Mutating a helical minibinder against a MobA/VirD2-like nuclease domain

A phenylalanine in a target loop sat at the heart of this site, between a neighbouring leucine and another loop carrying serine, tyrosine and aspartate. The target was a MobA/VirD2-like nuclease domain-containing protein from Lachnospiraceae, and the 74-residue minibinder met it mainly through its second and third helices. All structures and binding outcomes here were computed, not measured.

Target sequence: MKKGTLLVVRKPYQGDTVIQNTLNYAIGSLFADEEDILTSYIDNGDDSDQIIEEYYRLQAPYNMTDHRRMFHFILTTRTSKSMCTILEEGAYALQDYFSSIGYQAVMVLHSGSYNDALNYHYHVLLNPISVTGCRIQDKYQIYQDIVNYLNQYTHTLWDWKYRSDH

Starting binder: FLEELEELLEDYKKALKKAKNEKDVRKTFKKFFKEMLRLAEEYDVNEEQEKQVNEVFRQMMKLYDEYQEKLANQ

Predicted structure:
Amino acid sequence: MKKGTLLVVRKPYQGDTVIQNTLNYAIGSLFADEEDILTSYIDNGDDSDQIIEEYYRLQAPYNMTDHRRMFHFILTTRTSKSMCTILEEGAYALQDYFSSIGYQAVMVLHSGSYNDALNYHYHVLLNPISVTGCRIQDKYQIYQDIVNYLNQYTHTLWDWKYRSDH
Amino acid sequence: FLEELEELLEDYKKALKKAKNEKDVRKTFKKFFKEMLRLAEEYDVNEEQEKQVNEVFRQMMKLYDEYQEKLANQ
């Protein structure tokens, strides 16, 4: 039985405001743990406005019209009293992974949601453009590569699926 | 456990009365929410205790919304 899931938010994430809106949602949430933000290739990780600017700056040399500007994942578990520890191990593994392949990313712990104080999950916000200008082109491959890395470098078995809208 | 949760909720109510603006309400909520989560972890809460946490949380969220609305009108 798998204990962890990488949920993929199934949205196009296109347009000029996607970076700002997605990062502000994840970092600015009432439920965000601002002291436990993990980053890859972010110089000023203590300031959400600076993080947003760094994402825009990385993409600025390229024509992003009609291209995805963000990958949004959610690390979650459904069965363990040690949910936060499992999620933290997963988030650290992703920090190492994205750094190793040259991609900018932010991972933000949410310690709850409006209807459930104990709904722990990480928002993972991946810039589709690497620090060397490479764009992720095969989304299904990156989903599987993330899961493969998590299964190799954590103590938990992971799969991926699209987040249920309803 | 429950007695500590109830004391936390009462302290939260007292702190909310001192809040002067929307930022104070947000800061107060985050402080007491973090304390509640720490308490739940310390006790390694069971299913019944999780229900108790969520009942206190519901009350905390209701008060949060009420104070945010009240202070937004000043």
């Amino acid at each position: 039985m798998k204990k962890g899931t990488l949920l993929v938010v199934r949205k196009p994430y296109q347009g000029d405001t996607v970076i700002q809106n997605t990062l502000n949602y994840a970092i600015g949430s009432l439920f965000a743990d601002e002291e436990d933000i993990l980053t890859s290739y972010i110089d000023n990780g203590d300031d959400s406005d600076q993080i947003i600017e760094e994402y825009y700056r990385l993409q600025a040399p390229y024509n992003m019209t009609d291209h995805r500007r963000m990958f949004h994942f959610i690390l979650t578990t459904r069965t363990s009293k040690s949910m936060c520890t499992i999620l933290e191990e997963g988030a650290y593994a992703l920090q190492d992974y994205f750094s190793s392949i040259g991609y900018q990313a932010v991972m933000v712990l949410h310690s709850g949601s409006y209807n459930d104080a104990l709904n722990y999950h990480y928002h993972v916000l991946l810039n589709p453009i690497s620090v060397t200008g490479c764009r992720i082109q095969d989304k299904y491959q990156i989903y599987q590569d993330i899961v493969n890395y998590l299964n190799q470098y954590t103590h938990t078995l992971w799969d991926w699926k699209y987040r249920s809208d309803h | 456990f429950l007695e500590e949760l109830e004391e936390l909720l009462e302290d939260y109510k007292k702190a909310l009365k001192k809040a002067k603006n929307e930022k104070d309400v947000r800061k107060t909520f985050k402080k007491f929410f973090k304390e509640m989560l720490r308490l739940a972890e310390e006790y390694d809460v069971n299913e019944e205790q999780e229900k108790q946490v969520n009942e206190v949380f519901r009350q905390m969220m209701k008060l949060y919304d009420e104070y945010q609305e009240k202070l937004a009108n000043q």

Each step mutated the best binder so far, called the incumbent, and was compared with it.

Step 1. Phe33His+Phe57His replaced two binder rings that flanked target Phe31. Phe33 also touched target Ser111 and Ala117, and Phe57 lay along the target loop from Ser113 to Ala117. The variant had higher predicted affinity than the starting design and became the incumbent. Both histidines stayed against target Phe31, while His33 hydrogen-bonded to the target backbone at Ser111 and His57 at Ser113 and Tyr114. Histidine probably suited these loops because it offers a flat ring along with polar nitrogens for exposed backbone.

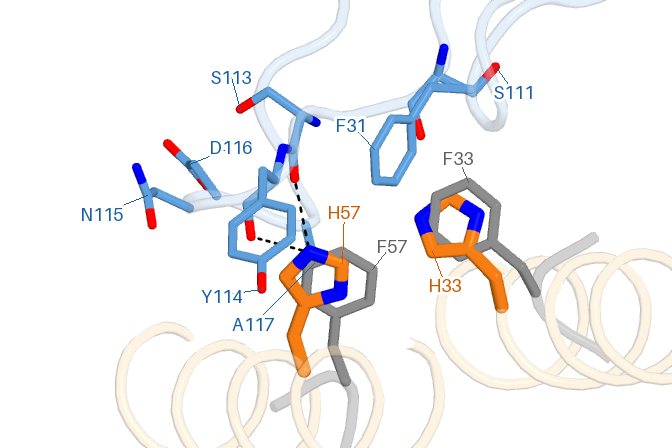
Phe33His and Phe57His near target Phe31, Ser111, Ser113 and Tyr114, with old side chains in gray, new ones in orange and target residues in blue. Each close-up shows one of several predicted models, with close polar atoms joined by dashes; the text follows the consensus of the predictions, so the two can differ.

Step 2. Lys31Arg+Glu42Lys changed two helix 2 residues of the binder that had no steady target contact. The sequence containing them was predicted to bind more tightly and was carried forward. Neither new side chain settled against the target. Elsewhere, binder Ala40 met target Leu118, and binder Lys30 lost its salt bridge to target Glu34. The contacts did not clearly explain the gain.

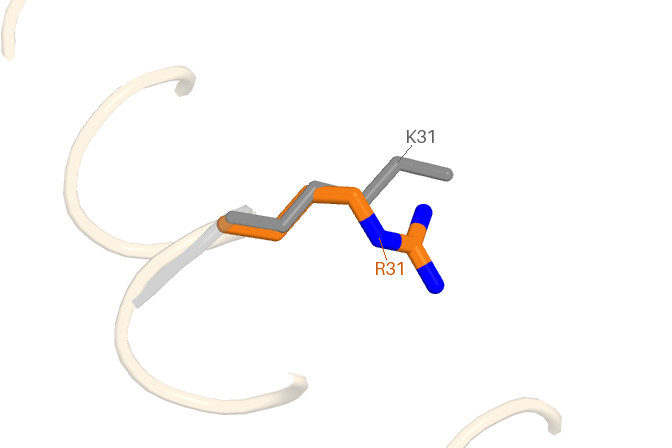
Lys31Arg, with no target residue close enough to be drawn.

Step 3. Met61Leu+Tyr64Phe altered helix 3, where binder Met61 spanned target Phe31 and Tyr114, and binder Tyr64 rested on target Leu30. The modelled grip loosened, so the incumbent stayed. Phe64 still met target Leu30, but Leu61 reached only target Tyr114. Binder Asn54 and His57 lost their hydrogen bonds to target Asp116 and Tyr114, respectively. Methionine's long, flexible chain may have bridged the target's rings better, though the missing hydroxyl at 64 could also have mattered.

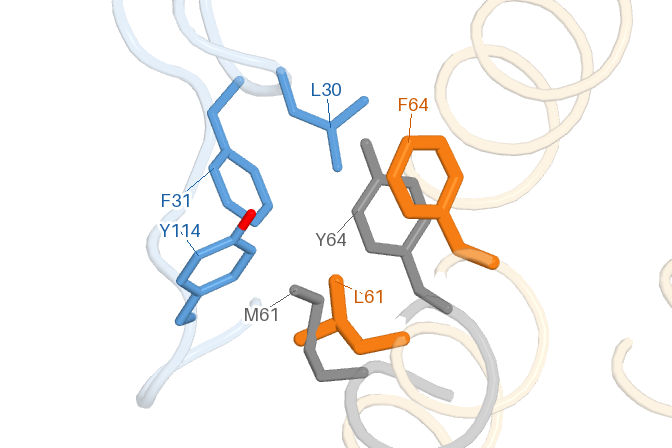
Met61Leu and Tyr64Phe beside target Leu30, Phe31 and Tyr114.

Step 4. Arg26His+Asn54Arg swapped two of the binder's hydrogen-bonding residues. Arg26 bonded to the target backbone at Gly28 and Ser29 and leaned on Leu30, while Asn54 bonded to target Asp116 and the Ala117 backbone. Predicted affinity was far lower than the incumbent's, and the pair was dropped. His26 kept only target Leu30. Arg54 formed a salt bridge with target Asp116 and touched Leu118, but gave up the backbone bond. The new charge pair apparently could not make up for the lost backbone bonding.

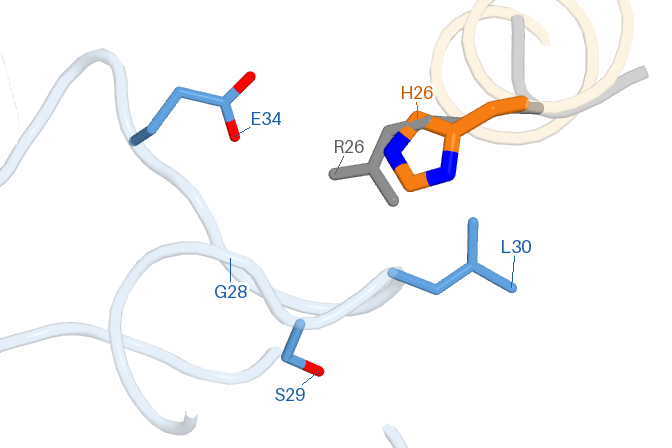
Arg26His near target Gly28, Ser29, Leu30 and Glu34.

Step 5. Glu50Leu+Met61Phe replaced the binder glutamate lying against target Leu118 and the methionine between target Phe31 and Tyr114. This sequence was predicted to bind much more loosely and was set aside. No reliable bound arrangement emerged, so there were no new contacts to interpret. A rigid ring at 61 might have crowded the target's aromatics, but that was only a guess.

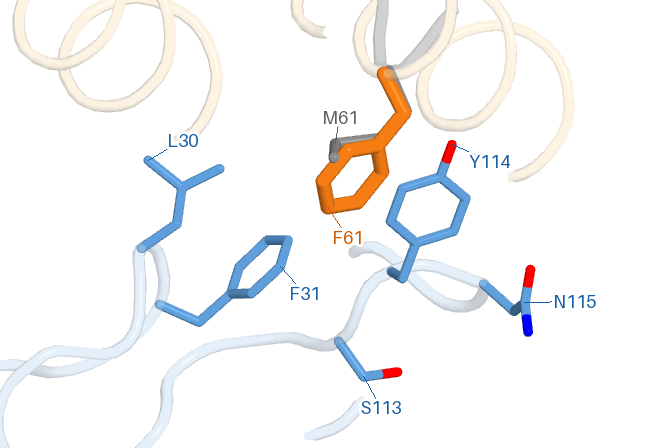
Met61Phe laid onto the earlier design's pose, near target Leu30, Phe31 and Tyr114.

Step 6. Ala19Thr+His57Phe changed a binder loop residue with no steady target contact, along with the histidine bonded to the target backbone at Ser113 and Tyr114. The computed grip neither tightened nor loosened appreciably, and the incumbent stood. Thr19 stayed clear of the target. Phe57 lost the hydrogen bonds but still covered target Phe31, Asp116 and Ala117, suggesting that ring packing supplied much of this position's value.

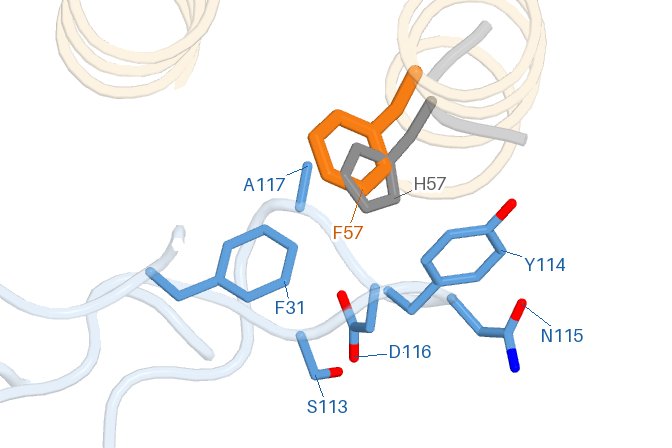
His57Phe beside target Phe31 and the loop from Ser113 to Ala117.

Step 7. Glu50Asn+His57Tyr shortened the binder side chain on target Leu118 and enlarged the ring between target Phe31 and the Ser113 loop. The variant had lower predicted affinity and was not kept. Asn50 only grazed target Leu118. Tyr57 bonded to the target's Ser113 backbone and touched Asn115, Asp116 and Ala117, but both it and binder His33 lost target Phe31. Leaving that ring less covered was a plausible cost.

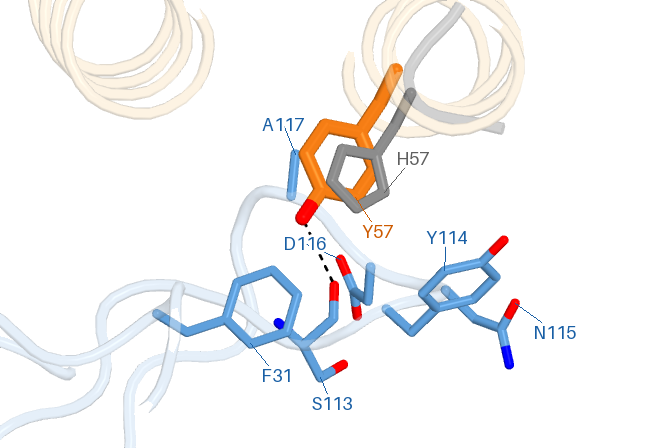
His57Tyr near target Phe31, Ser113, Asn115, Asp116 and Ala117.

Step 8. Leu37Ala+Glu50Pro replaced the binder residues resting on target Tyr120 and Leu118, respectively. The sequence was predicted to bind more loosely, leaving the incumbent in place. Ala37 hardly reached either residue, Pro50 had no steady contact, and binder Ala40 came off target Leu118. Thinner hydrophobic packing probably hurt, and proline may also have disturbed helix 3.

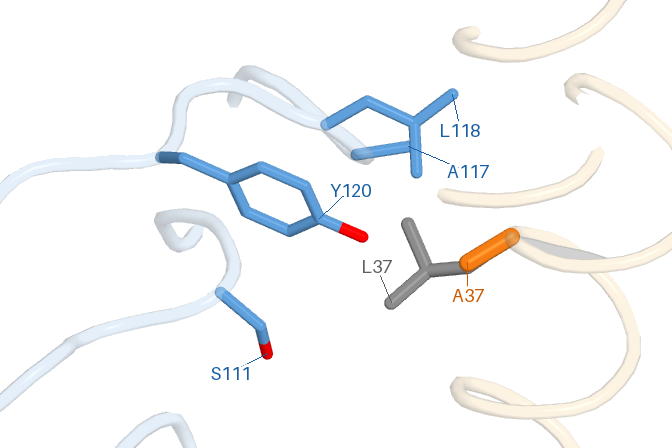
Leu37Ala near target Ser111, Ala117, Leu118 and Tyr120.

Step 9. Met61Ile+Asp65Glu changed two binder residues around target Tyr114: Met61, which also met target Phe31, and Asp65, which hydrogen-bonded to the tyrosine. The modelled grip loosened sharply, and the variant was discarded. Ile61 lost target Phe31, and Glu65 merely brushed target Tyr114. Binder Asn54 and His57 lost the same bonds as in step 3. Isoleucine likely lacked reach, while glutamate's extra carbon may have misplaced the carboxylate.

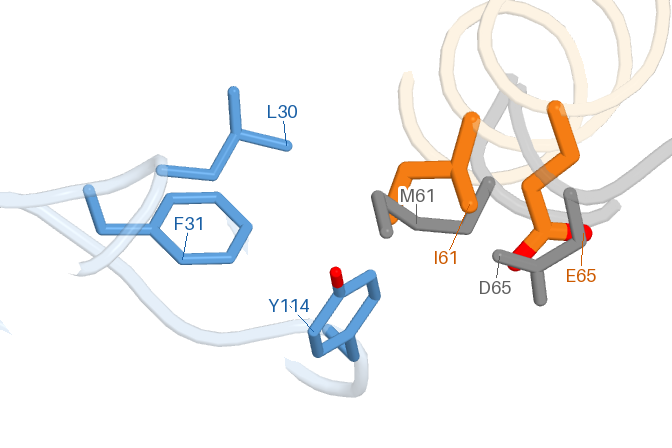
Met61Ile and Asp65Glu beside target Leu30, Phe31 and Tyr114.

Step 10. Phe29Ile+Met36Arg altered helix 2, where binder Phe29 covered target Leu30 and Phe31, and binder Met36 just skimmed target Ala117. Predicted affinity fell far below the incumbent's, so neither mutation stayed. Arg36 bonded to the target backbone at Ser111 and Ala117, but Ile29 lost target Phe31. Binder Arg26 lost its bond to target Ser29, and binder Lys30 traded its backbone bonds at target Leu30 and Ala32 for other polar contacts. Disruption around target Phe31 seemingly outweighed the additions.

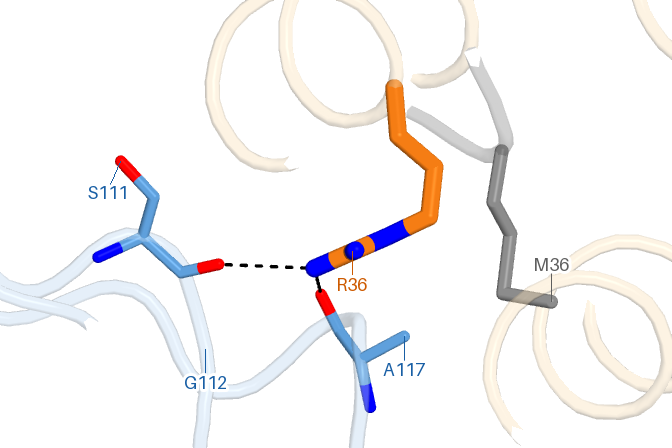
Met36Arg near target Ser111, Gly112 and Ala117.

Step 11. Asp44Pro+Glu50Lys replaced a binder loop aspartate salt-bridged to target Lys81 and the glutamate on target Leu118. The sequence containing them was predicted to bind more loosely and went no further. Pro44 made no steady contact, Lys50 only skirted target Asp116 and Leu118, and binder Ala40 lost target Leu118. Removing acidic groups near target Lys81 and thinning the packing could both have contributed.

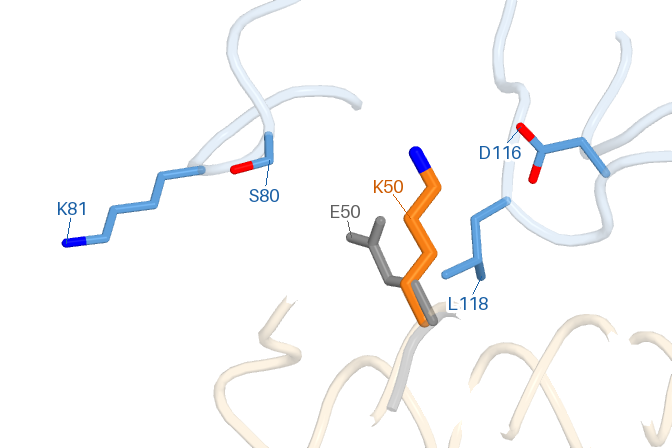
Glu50Lys near target Ser80, Lys81, Asp116 and Leu118.

Step 12. Leu37Tyr+Tyr64Ile changed opposite ends of the interface, where binder Leu37 met target Tyr120 and binder Tyr64 met target Leu30. The computed grip loosened greatly, and the incumbent remained. Ile64 kept its partner, and Tyr37 extended to target Met83, Cys84 and Leu118. However, binder Asn54 and His57 lost target Asp116, and binder Lys30 lost its backbone bond to target Leu30. The bulkier residue at 37 may have pushed the binder out of register.

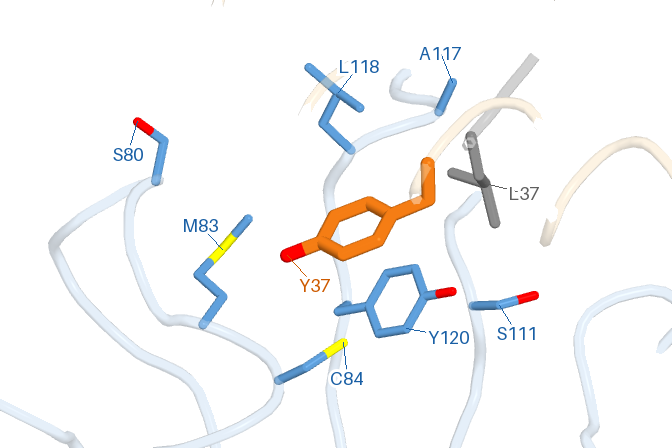
Leu37Tyr among target Met83, Cys84, Leu118 and Tyr120.

Step 13. Arg26Glu+Asn54Thr revisited the binder residues bonded to target Gly28 and Ser29, and to target Asp116 and Ala117. The variant had far lower predicted affinity and was dropped. Glu26 scarcely met target Leu30, Thr54 had no steady partner, and binder Lys30 lost its backbone bonds. Glutamate cannot donate hydrogen bonds to backbone carbonyls, and threonine was probably too short. As in step 4, the two effects could not be separated.

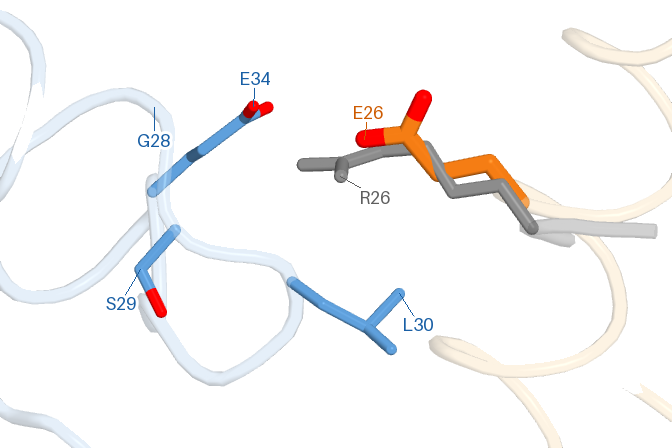
Arg26Glu near target Gly28, Ser29, Leu30 and Glu34.

Step 14. His33Phe+His57Phe restored the binder's original rings beside target Phe31. In the incumbent, His33 bonded to the target backbone at Ala117, and His57 at Ser113 and Tyr114. This sequence was predicted to bind much more loosely and was not adopted. Both phenylalanines packed broadly but made no hydrogen bonds, and binder Ala40 lost target Leu118. Since His57Phe had been tolerated alongside Ala19Thr, His33 looked the more important histidine, although the two might partly have covered for each other.

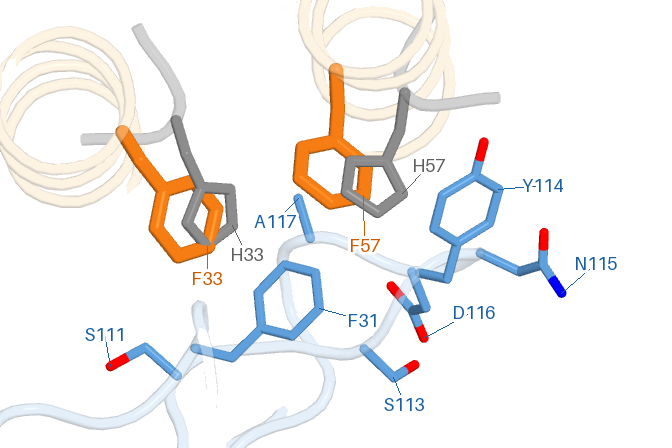
His33Phe and His57Phe beside target Phe31, Ser111, Ser113, Tyr114 and Ala117.

Step 15. Glu50Arg+His57Tyr again changed the binder glutamate on target Leu118 and the histidine beside target Phe31. The modelled grip loosened, and the incumbent was retained. Arg50 kept target Leu118 and added a salt bridge to Asp116, yet Tyr57 and binder His33 both lost target Phe31. That loss repeated step 7 with a different residue at 50, pointing to the tyrosine as a likely cause.

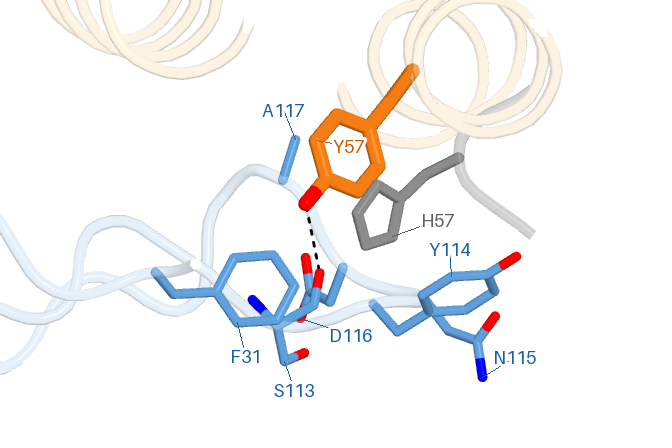
His57Tyr beside target Phe31 and the loop from Ser113 to Ala117.

Step 16. Met61Ile+Asp65Pro replaced the binder methionine spanning target Phe31 and Tyr114 and the aspartate bonded to that tyrosine. Predicted affinity was far lower than the incumbent's, and the variant was abandoned. The model could not place this binder with confidence. Proline has no carboxylate and no backbone NH, so it plausibly removed the bond and distorted helix 3, on top of any cost from isoleucine.

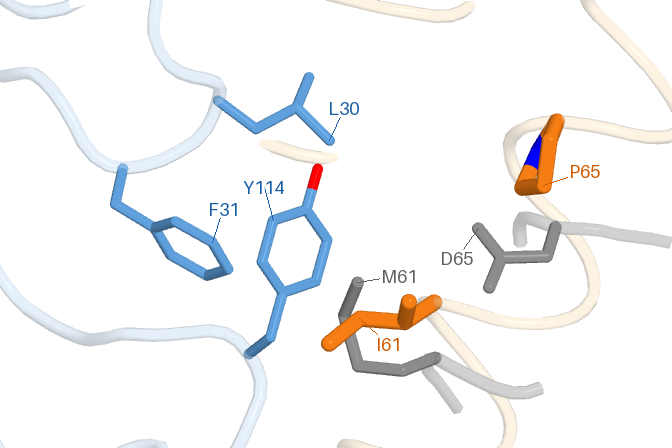
Met61Ile and Asp65Pro near target Leu30, Phe31 and Tyr114.

Step 17. Val53Ile+Lys62Ala changed a binder valine touching target Leu118 and a lysine with no steady target contact. The sequence containing them was predicted to bind more tightly and became the incumbent. Ile53 kept the same partner, and Ala62 remained out of contact. Isoleucine's extra carbon may have filled the space beside target Leu118, though helix-friendly alanine could also have helped.

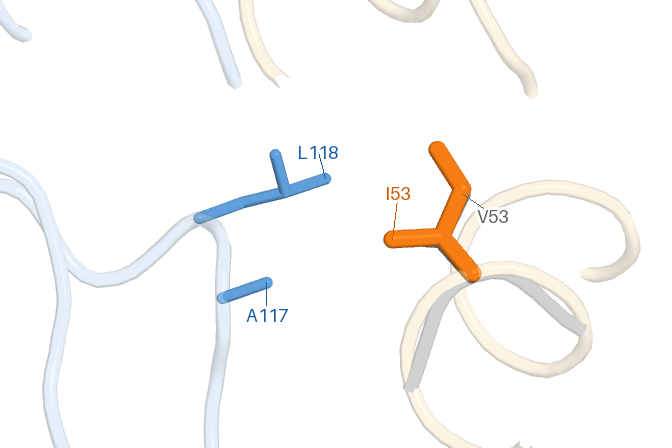
Val53Ile beside target Ala117 and Leu118.

Step 18. Leu37Phe+Glu50Gln replaced the binder residues on target Tyr120 and Leu118, respectively. The computed grip loosened markedly, so the incumbent stayed. Both new side chains kept those partners, but binder His33 switched its backbone bond from target Ala117 to Ser111, and binder Ala40 lost target Leu118. A ring at 37 may again have shifted helix 2, or the charge at 50 may have mattered. These modest rearrangements did not fully explain so large a drop.

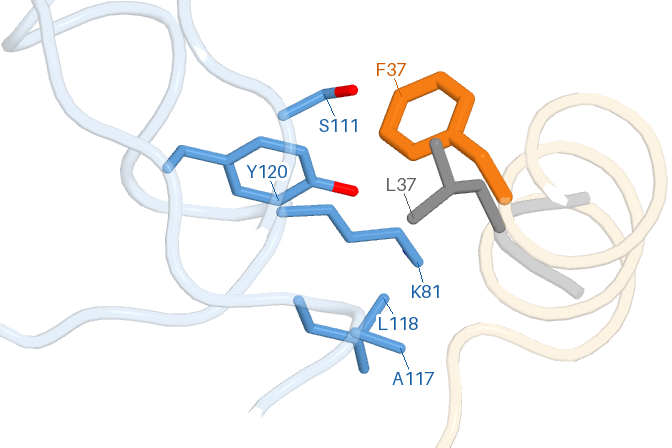
Leu37Phe near target Ser111, Ala117, Leu118 and Tyr120.

Step 19. Met61Ile+Asp65Glu was applied to the newer incumbent, where binder Met61 still met target Phe31 and Tyr114, and binder Asp65 still bonded to the tyrosine. The variant had lower predicted affinity, though by less than in step 9, and was not kept. Ile61 again missed target Phe31, Glu65 only brushed target Tyr114, and binder Lys30 stopped resting on target Leu30. Binder Asn54 and His57 kept their bonds this time, perhaps softening the loss.

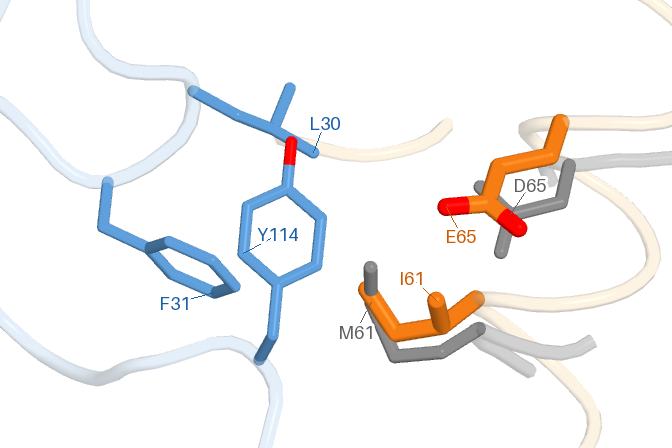
Met61Ile and Asp65Glu near target Leu30, Phe31 and Tyr114.

The best design overall came from step 17 and carried Lys31Arg+Phe33His+Glu42Lys+Val53Ile+Phe57His+Lys62Ala. It was predicted to bind far better than the start, with a confidently modelled interface.

Final binder: FLEELEELLEDYKKALKKAKNEKDVRKTFKRFHKEMLRLAEKYDVNEEQEKQINEVHRQMMALYDEYQEKLANQ

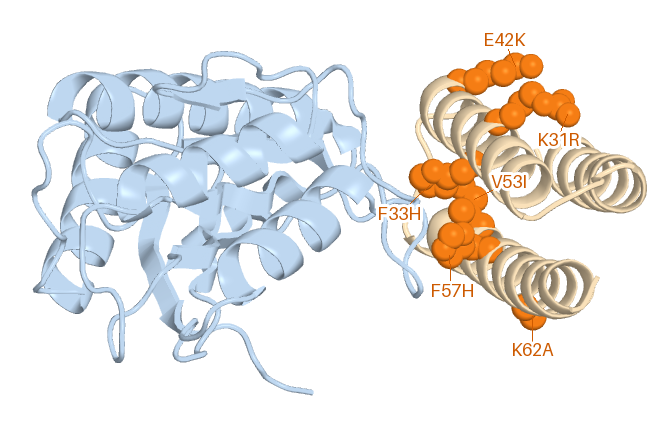
The final complex, with the target pale blue, the binder pale orange and side chains that differ from the start as orange spheres.

Because mutations came in pairs, preferences at single positions remained inferences. The predictions favored a binder that surrounded target Phe31 with Phe29, His33, His57 and a flexible Met61. Histidine's combination of ring and backbone bonding seemed most valuable at 33, while 57 also tolerated phenylalanine.

Around that centre, they favored long hydrogen-bond donors, binder Arg26 and Lys30, for the target backbone from Gly28 to Ala32, with binder Tyr64 on target Leu30. Short polar side chains suited the other contacts: binder Asn54 for target Asp116 and Ala117, Asp65 for target Tyr114, and Asp44 for target Lys81. Target Leu118 and Tyr120 were best served by modest aliphatic residues, binder Leu37, Ala40 and Ile53, with Glu50 alongside.

The predictions argued against alanine or aromatic rings at binder position 37, tyrosine at 57, branched or aromatic replacements for Met61, and proline in helix 3. They also disfavored adding salt bridges or hydrogen bonds at the expense of the existing backbone bonds or the packing around target Phe31.